# Fitting a minibinder to a DUF3299 protein

The surface this binder covers, on a DUF3299 domain-containing protein from Betaproteobacteria, is a spread of aromatic and aliphatic side chains with a stretch of exposed backbone beside it. All structures and binding changes described here are a model's predictions, not experimental observations.

The target sequence: MTTRRQVLRAGMLALGAPCAGIALAVDDAAPLRFADLYVGATFQEGVGAGPELKLSAKALALSGRRVTIVGFMDGILPRDGMYFMLIKEPSFLCPFHTVSFDWAGFVPIFVARPVEYVDGPVRVTGRFEAGRKTDEMGLVSHVRIYDAQLTRAR

The starting binder, 70 residues long: SITEKVVKRFKKRLKEVEEEQKKVKEENPEETPEVADKEAKLYYEKMLLKMYIKGLENGKLDLKAPAYLQ

Structure prediction before any mutation:
């Protein structure tokens, strides 16, 4: 027996409704992992305080593009739900639980709509930006994601 | 309160980070990749601690994760 779709191709009646179902949105977001972000760091003294982080070739190529990345929500976030820190491990930024801080373990996220705290793994999809920047909270970062949408990950 | 305990712990850690930054600079006059990594880690931890302390004290940030409540 051939597939149901081959049977439906026998008539013009098969051209209408199935195309609408097949036209489901295709997510073109490129997969990104925390390990993909950086290749090293240097520290500058006396001029423009703070480290310069060496972005990976992949991170530089993805700047300005849609990405998707899995991580965890940091447990301290604004009440308005418009910004949060995506972290590589649960409680990564909690000083009670983390003995070794890692600058490559977090990404500032600017969401499209307010989010609530989600306990457990989440997927963030949005517009990736690479480059050193100080945000309105005074945090210097070299990567961030704008217009982000949040879904649970398994 | 839990928030006051968290802020107190962050302030203690902030002082420790600042002391460690000074120690690292005094003990490592040459910039190697290992020293640069350590300095970067301390810099980002300090910046995050300051943001968290300020935000928790002024009510702009909330504690939401169960891990902070344990």
């Amino acid at each position: 027996m051939t597939t149901r779709r081959q049977v439906l191709r026998a008539g013009m009646l098969a051209l209408g409704a199935p195309c609408a179902g097949i036209a489901l949105a295709v997510d073109d977001a490129a997969p990104l992992r925390f390990a993909d972000l950086y290749v090293g760091a240097t520290f500058q003294e006396g001029v423009g305080a703070g480290p310069e982080l060496k972005l990976s070739a992949k991170a530089l190529a993805l700047s300005g593009r849609r990405v998707t990345i899995v991580g965890f929500m940091d447990g301290i976030l604004p009440r308005d739900g418009m910004y949060f820190m995506l972290i590589k491990e649960p409680s990564f930024l909690c000083p009670f639980h983390t003995v070794s801080f890692d600058w490559a373990g977090f990404v500032p996220i600017f969401v499209a709509r307010p989010v609530e705290y989600v306990d457990g793994p989440v997927r963030v999809t949005g517009r990736f930006e690479a480059g050193r920047k100080t945000d309105e909270m005074g945090l210097v970062s070299h990567v961030r994601i704008y217009d982000a949408q949040l879904t649970r990950a398994r | 309160s839990i928030t006051e305990k968290v802020v107190k712990r962050f302030k203690k850690r902030l002082k420790e980070v600042e002391e460690e930054q000074k120690k690292v600079k005094e003990e490592n006059p040459e910039e190697t990749p290992e020293v640069a990594d350590k300095e970067a880690k301390l810099y980002y931890e300090k910046m995050l601690l300051k943001m968290y302390i300020k935000g928790l004290e002024n009510g702009k940030l909330d504690l939401k994760a169960p891990a902070y409540l344990q």

The binder's second helix lies across target P51, F101, W103 and L139, while its first helix reaches target P95 and F96. A short binder strand and the loop after it pair with the backbone of target G75 and L77. Each trial modifies the running best, initially this starting design.

Trial 1. A to L at position 67, in the binder's last loop, leaves predicted affinity about the same. Alanine grazes target S91 and H97, and leucine grazes only H97, so the extra bulk finds little to hold. The change is dropped.

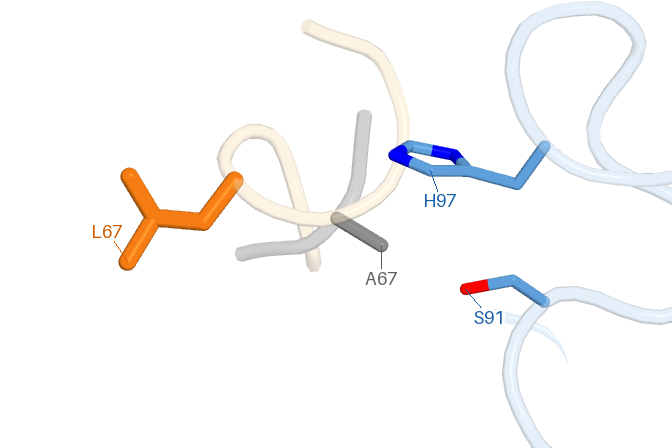
A to L at position 67 beside target S91 and H97, with the old side chain gray, the new one orange and target residues blue. Here and below, any dashes link polar atoms that lie close in one sampled model; only those that persist from model to model count as bonds in the text.

Trial 2. E to Y at position 39, in the second helix, and K to M at loop position 60 are computed to be neutral together. Position 39 escapes the like charge of target E45 but gives up packing against target F43. Binder M60 gains a backbone hydrogen bond with target R79, while binder Y44 loses its bond to target H142. These trades may cancel, and neither change stays.

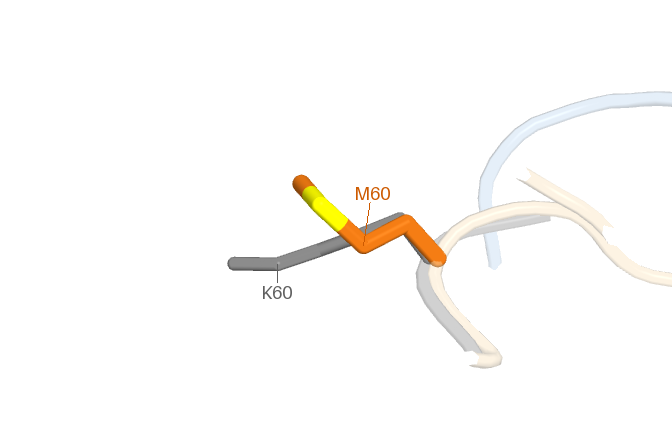
K to M at position 60, with no target residue near enough to draw.

Trial 3. V to T at position 6, E to I at 31, D to N at 62 and K to S at 64 give no clear shift in predicted affinity. In the first helix, binder T6 lets go of target F96, while loop residue I31 meets target E45. Binder N62 and S64 retain the bonds to target L77 and G75, which run through the backbone and need no particular side chain. The starting design stands.

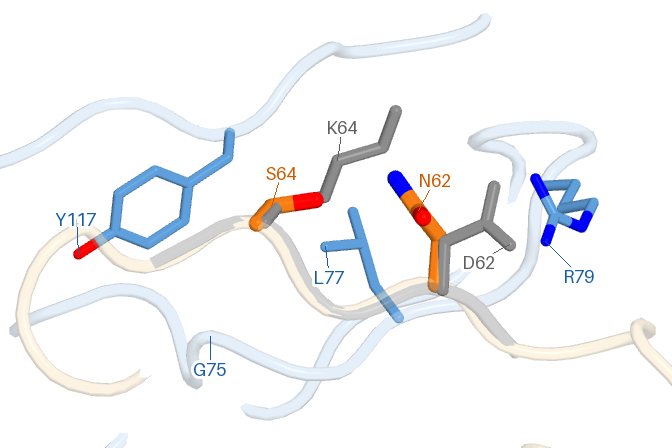
D to N at position 62 and K to S at 64, with target G75, L77, R79 and Y117.

Trial 4. Y to W at position 43, in the second helix, is expected to enhance affinity. Tyrosine rests on target G50 and P51. Tryptophan keeps both and reaches target F43 and V140, and binder M51 now meets target L139. The broader ring probably covers more of this nonpolar patch. This becomes the running best.

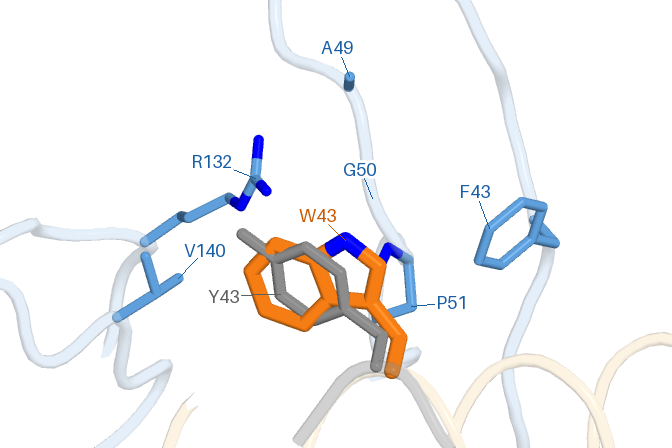
Y to W at position 43, among target F43, A49, G50, P51, R132 and V140.

Trial 5. R to F at position 9, in the first helix, comes out level by the score. Both side chains lie against target P95 and F96, but phenylalanine cannot repeat arginine's hydrogen bond to the P95 backbone. The ring finds no new partner, and arginine stays.

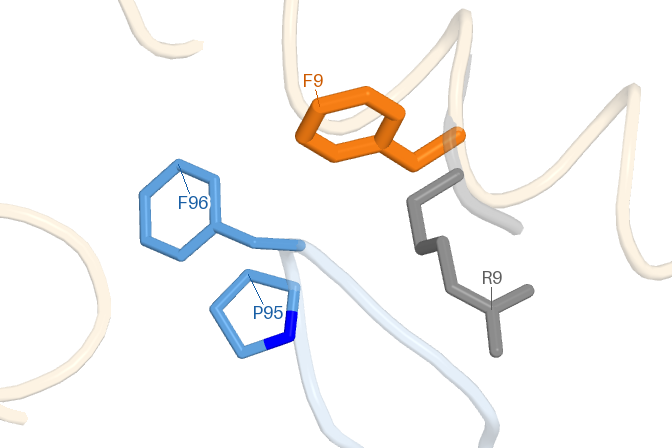
R to F at position 9, next to target P95 and F96.

Trial 6. With F to L at position 10, A to E at 40, M to N at 51 and Y to E at 68, predicted affinity decreases sharply. Binder position 10 loses target I76 and P95, and position 51 loosens from target M137 and L139. In the last loop, E68 loses tyrosine's bond to target D74 and its packing on G75, I76 and C94. Binder E40 forms a salt bridge with target R132 but leaves W103. Lost nonpolar contact is a likely cause, though no single change can be blamed. All are discarded.

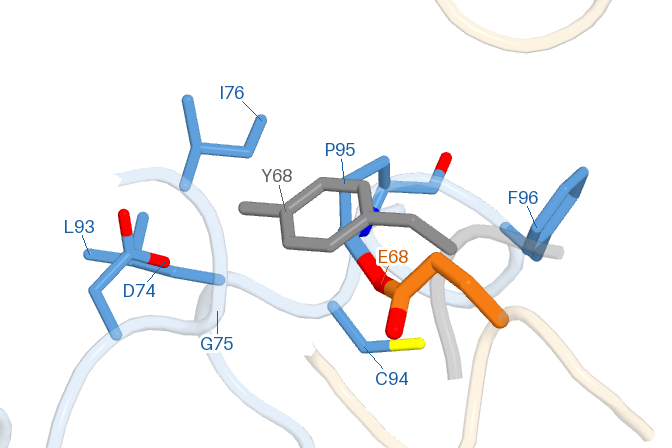
Y to E at position 68, near target D74, G75, I76 and C94.

Trial 7. D to P at position 37 and A to L at 40, both in the second helix, make binding neither more nor less likely, by the model. Leucine adds target A41 and L53 to alanine's contacts with P51 and W103. Proline loses a faint touch on target W103, and binder K41 slips off that ring too, perhaps offsetting the gain. The pair is set aside.

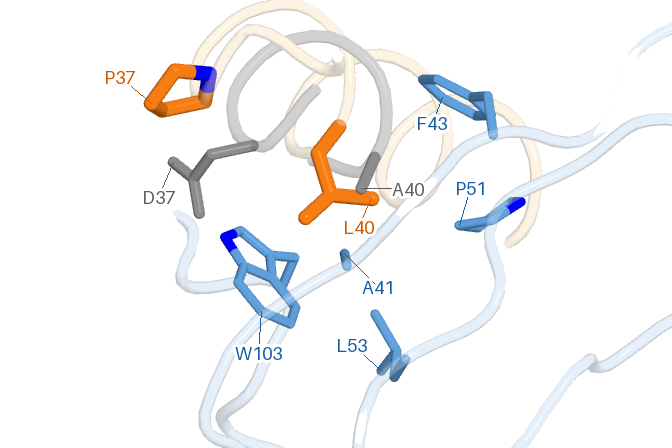
A to L at position 40 and D to P at 37, with target A41, F43, P51, L53 and W103.

Trial 8. Y to F at position 44, in the second helix, with A to G at loop position 65, is computed to be favorable. Binder F44 stays among target P51, L53, F101, W103 and F106, trading the hydrogen bond to H142 for contact with V140. Such oily surroundings may suit a ring without a hydroxyl. Binder G65 leaves target Y117 but keeps its backbone bond with G75. Either change could be responsible, and both enter the running best.

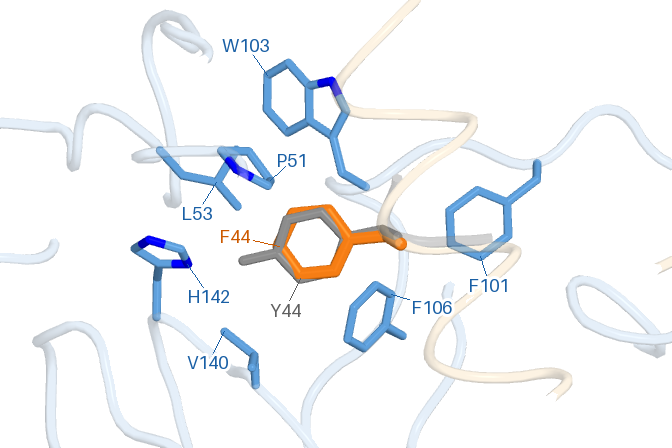
Y to F at position 44, surrounded by target P51, L53, F101, W103, F106, V140 and H142.

Trial 9. Y to E at position 52, in the second helix, and P to D at loop position 66 leave the design about equal by the score. Binder E52 loses the bond to target D74 and the packing on L93, while D66 leaves target Y117. The new acids sit near target D74 and D119, respectively, so the contacts do not explain the absence of a penalty. Neither is kept.

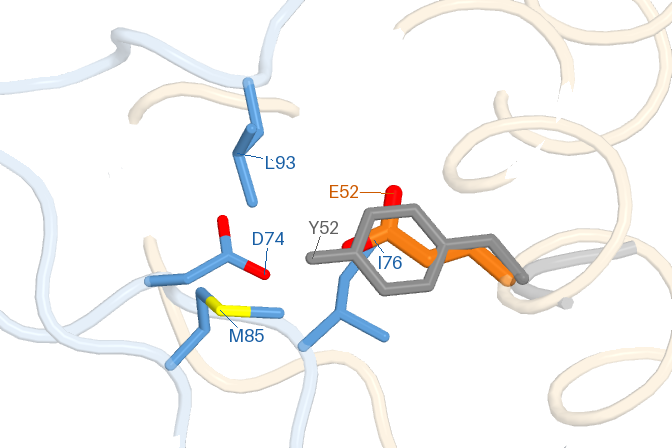
Y to E at position 52, beside target D74, I76, M85 and L93.

Trial 10. D to P at position 37, K to N at 41, E to V at 45 and A to F at 67 are expected to reduce affinity. In the second helix, P37 loses a hydrogen bond to target W103, N41 only brushes D102 and W103, and V45 still meets F101. Binder F67 settles against target G75, I76 and L93 to P95, but its neighbor Y68 loses hold of target D74. The new packing apparently cannot cover the combined losses, and the set is dropped.

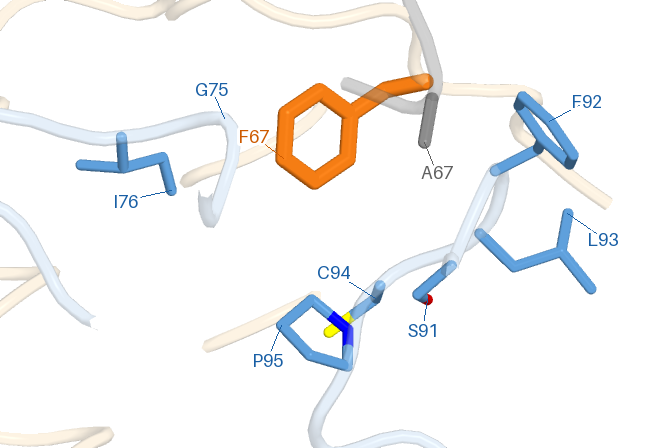
A to F at position 67, with target G75, I76 and S91 through P95.

Trial 11. Predicted affinity holds steady with E to L at position 39 and D to E at 62. Binder L39 keeps the contact with target F43 without a charge near target E45, and strand residue E62 forms a salt bridge with target R79. Both look helpful, but charges exposed to water often contribute little. The running best is unchanged.

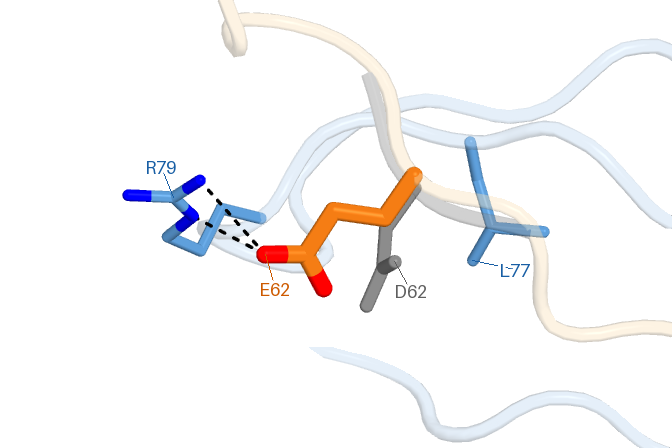
D to E at position 62, alongside target L77 and R79.

Trial 12. D to H at position 62 and K to F at 64 are computed to make little difference. Binder H62 adds a hydrogen bond to target R79, and F64 lies on target L77 and Y117 as lysine does. Both keep their backbone bonds, although binder G65 loses its own to target G75. These positions again appear tolerant, and the changes are left behind.

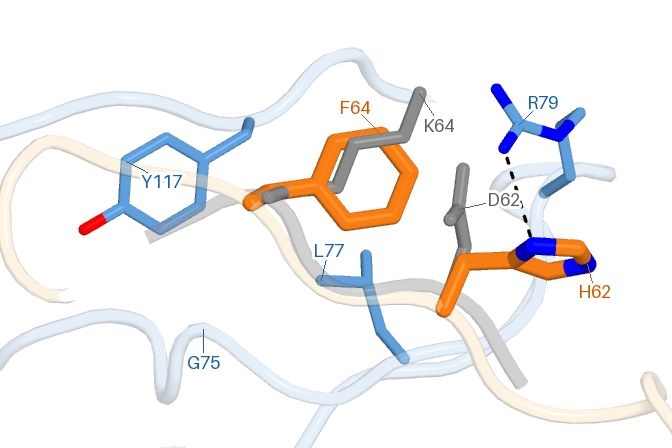
K to F at position 64 and D to H at 62, with target G75, L77, R79 and Y117.

Trial 13. F to W at position 44, Y to Q at 52, G to F at 59 and D to A at 62 make the design far less likely to bind, by the model. It cannot be placed reliably on the target, so its new contacts are unknown. Tryptophan might crowd the site between target F101, W103 and F106, or the loop before the binder's strand might need its flexible glycine. Both are guesses, and all four changes are discarded.

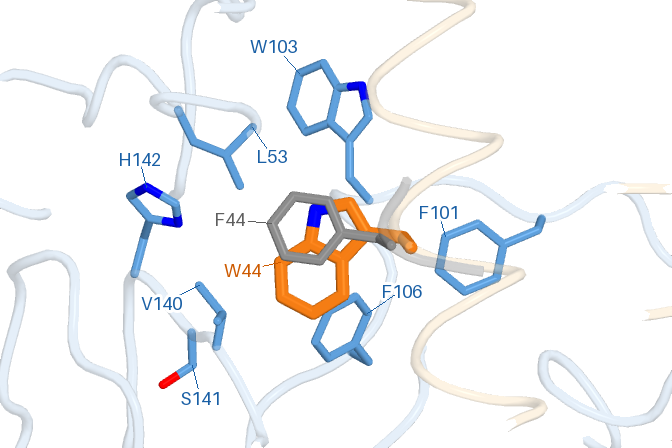
F to W at position 44, with the variant overlaid on the earlier design's pose, near target L53, F101, W103 and F106.

Trial 14. L to P at position 63, in the strand, has no clear effect on predicted affinity. Leucine's packing on target I76 fades to a graze, and binder L61 leaves target L77, while binder K60 gains a backbone bond with target R79. Proline often disrupts strands but seems tolerated here. Leucine remains.

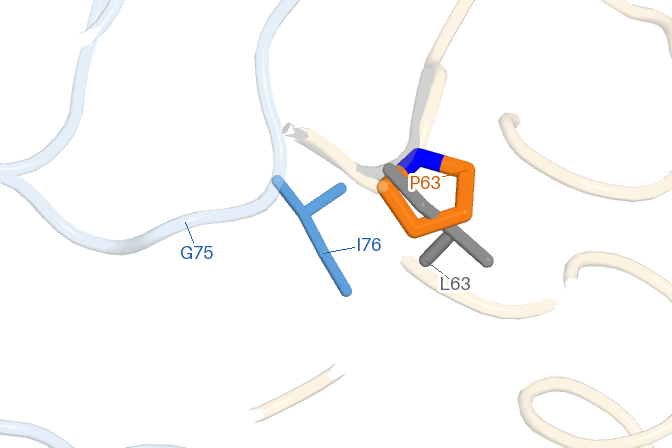
L to P at position 63, next to target G75 and I76.

Trial 15. E to Q at position 45, in the second helix, is a tie by the score. The two similarly shaped side chains both rest against target F101, suggesting that the charge matters little here. The change is not adopted.

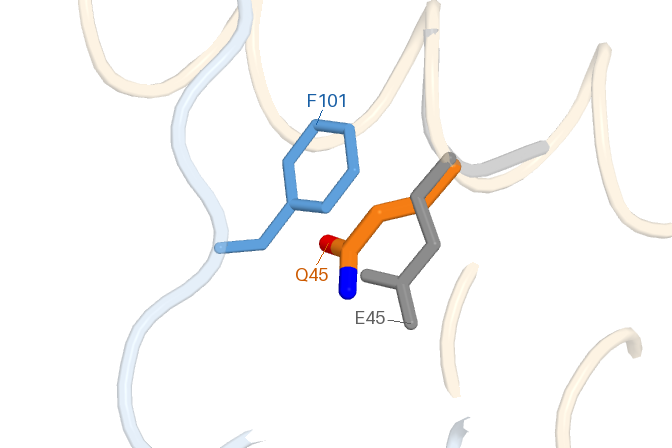
E to Q at position 45, against target F101.

Trial 16. A to K at position 36, L to K at 56, L to E at 61 and D to H at 62 are computed to be strongly unfavorable. The binder shifts on the target. Its helical lysines lose target T42 and I76, respectively, and strand residue E61 gives up I76, L77 and P78. The backbone bond from binder position 62 to target L77 also goes. Since H62 is tolerated in trial 12, the charges replacing nonpolar side chains are the likelier cause. None is kept.

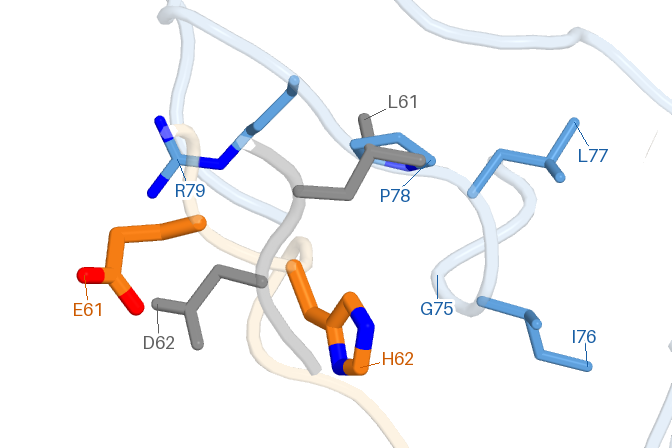
D to H at position 62 and L to E at 61, with target G75 through R79.

Trial 17. Predicted affinity decreases with E to D at position 45 and G to Q at 65. Binder D45 hydrogen bonds to target S100 and the F101 backbone, and Q65 adds contact with target Y117. However, binder F44 loses target F101 and F106. The new polar bonds may come at the expense of aromatic packing, though the two changes cannot be separated. Both are dropped.

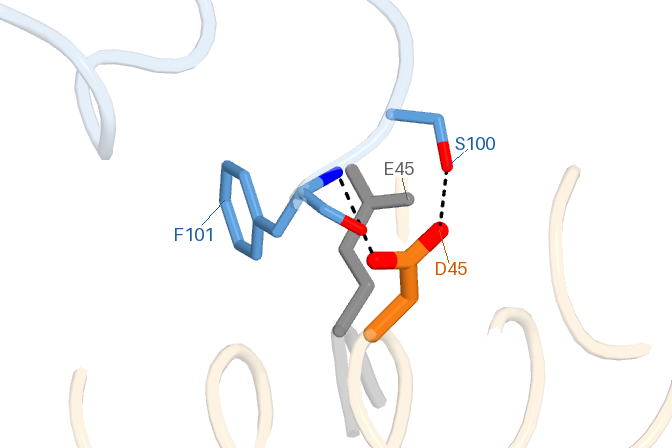
E to D at position 45, beside target S100 and F101.

Trial 18. K to N at position 41, E to Q at 45, M to Q at 47 and L to M at 61 are superior by the score. Binder N41 gives up lysine's contact with target D102 and hydrogen bonds to the backbone of F101 and W103. Binder Q47 keeps methionine's packing on target L139 and V140 and adds a bond to the V140 backbone. Binder Q45 reaches target F96 as well as F101, and M61 preserves the contacts with target I76 through P78. Amides that bond while packing are a plausible explanation, but Q45 alone is neutral and N41 also appears in the unfavorable trial 10. Credit belongs to the combination, which becomes the running best.

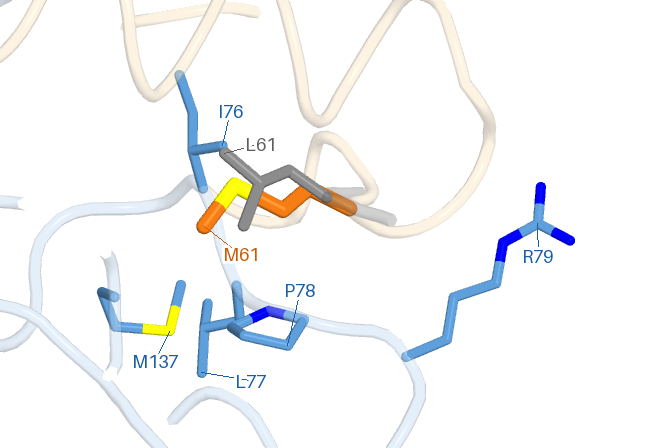
L to M at position 61, with target I76, L77, P78, R79 and M137.

Trial 19. E to W at position 31, in the loop between the helices, leaves predicted affinity essentially where it is. Tryptophan adds target T42 to the existing contact with F43, perhaps too near the rim of the interface to matter. Glutamate stays.

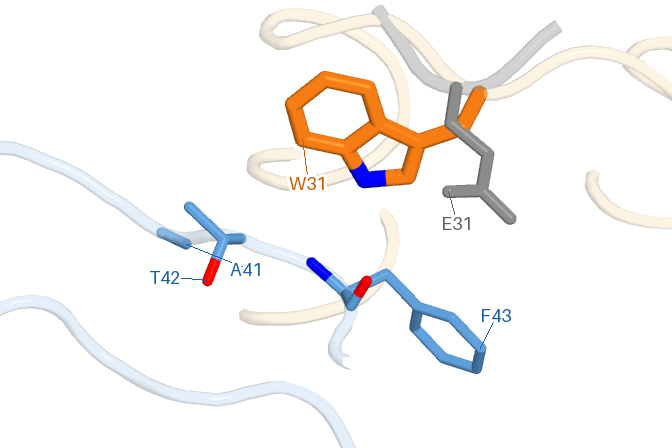
E to W at position 31, near target A41, T42 and F43.

The best design overall comes from trial 18 and carries the changes from trials 4 and 8. The model places it confidently and rates it far more likely to bind than the starting design.

Its sequence: SITEKVVKRFKKRLKEVEEEQKKVKEENPEETPEVADKEANLWFQKQLLKMYIKGLENGKMDLKGPAYLQ

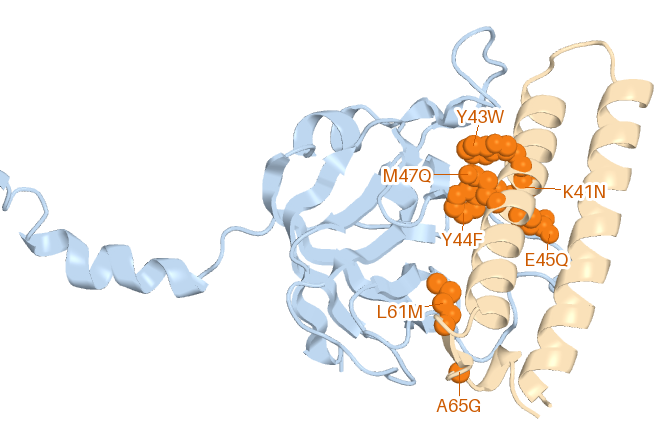
The final complex, with the target pale blue, the binder pale orange and side chains that differ from the start as orange spheres.

On this target, the predictions favor an aromatic center on the binder's second helix. Tryptophan at position 43, spanning target G50, P51 and V140, has the clearest support. Phenylalanine at 44, which arrives together with glycine at 65, suits the cluster of target F101, W103 and F106. Around these, the favored combination has amides at binder positions 41, 45 and 47, with N41 and Q47 bonding to target backbone.

The predictions also favor keeping target I76 covered by binder F10, L56, Y68 and a leucine or methionine at 61. Binder positions 62 and 64 pair with the target through their backbones and accept varied side chains. The main thing to avoid is replacing several nonpolar contacts with charged or polar groups, and tryptophan at 44 and phenylalanine at 59 remain suspect. Extra bulk or a salt bridge at the rim brings little predicted gain.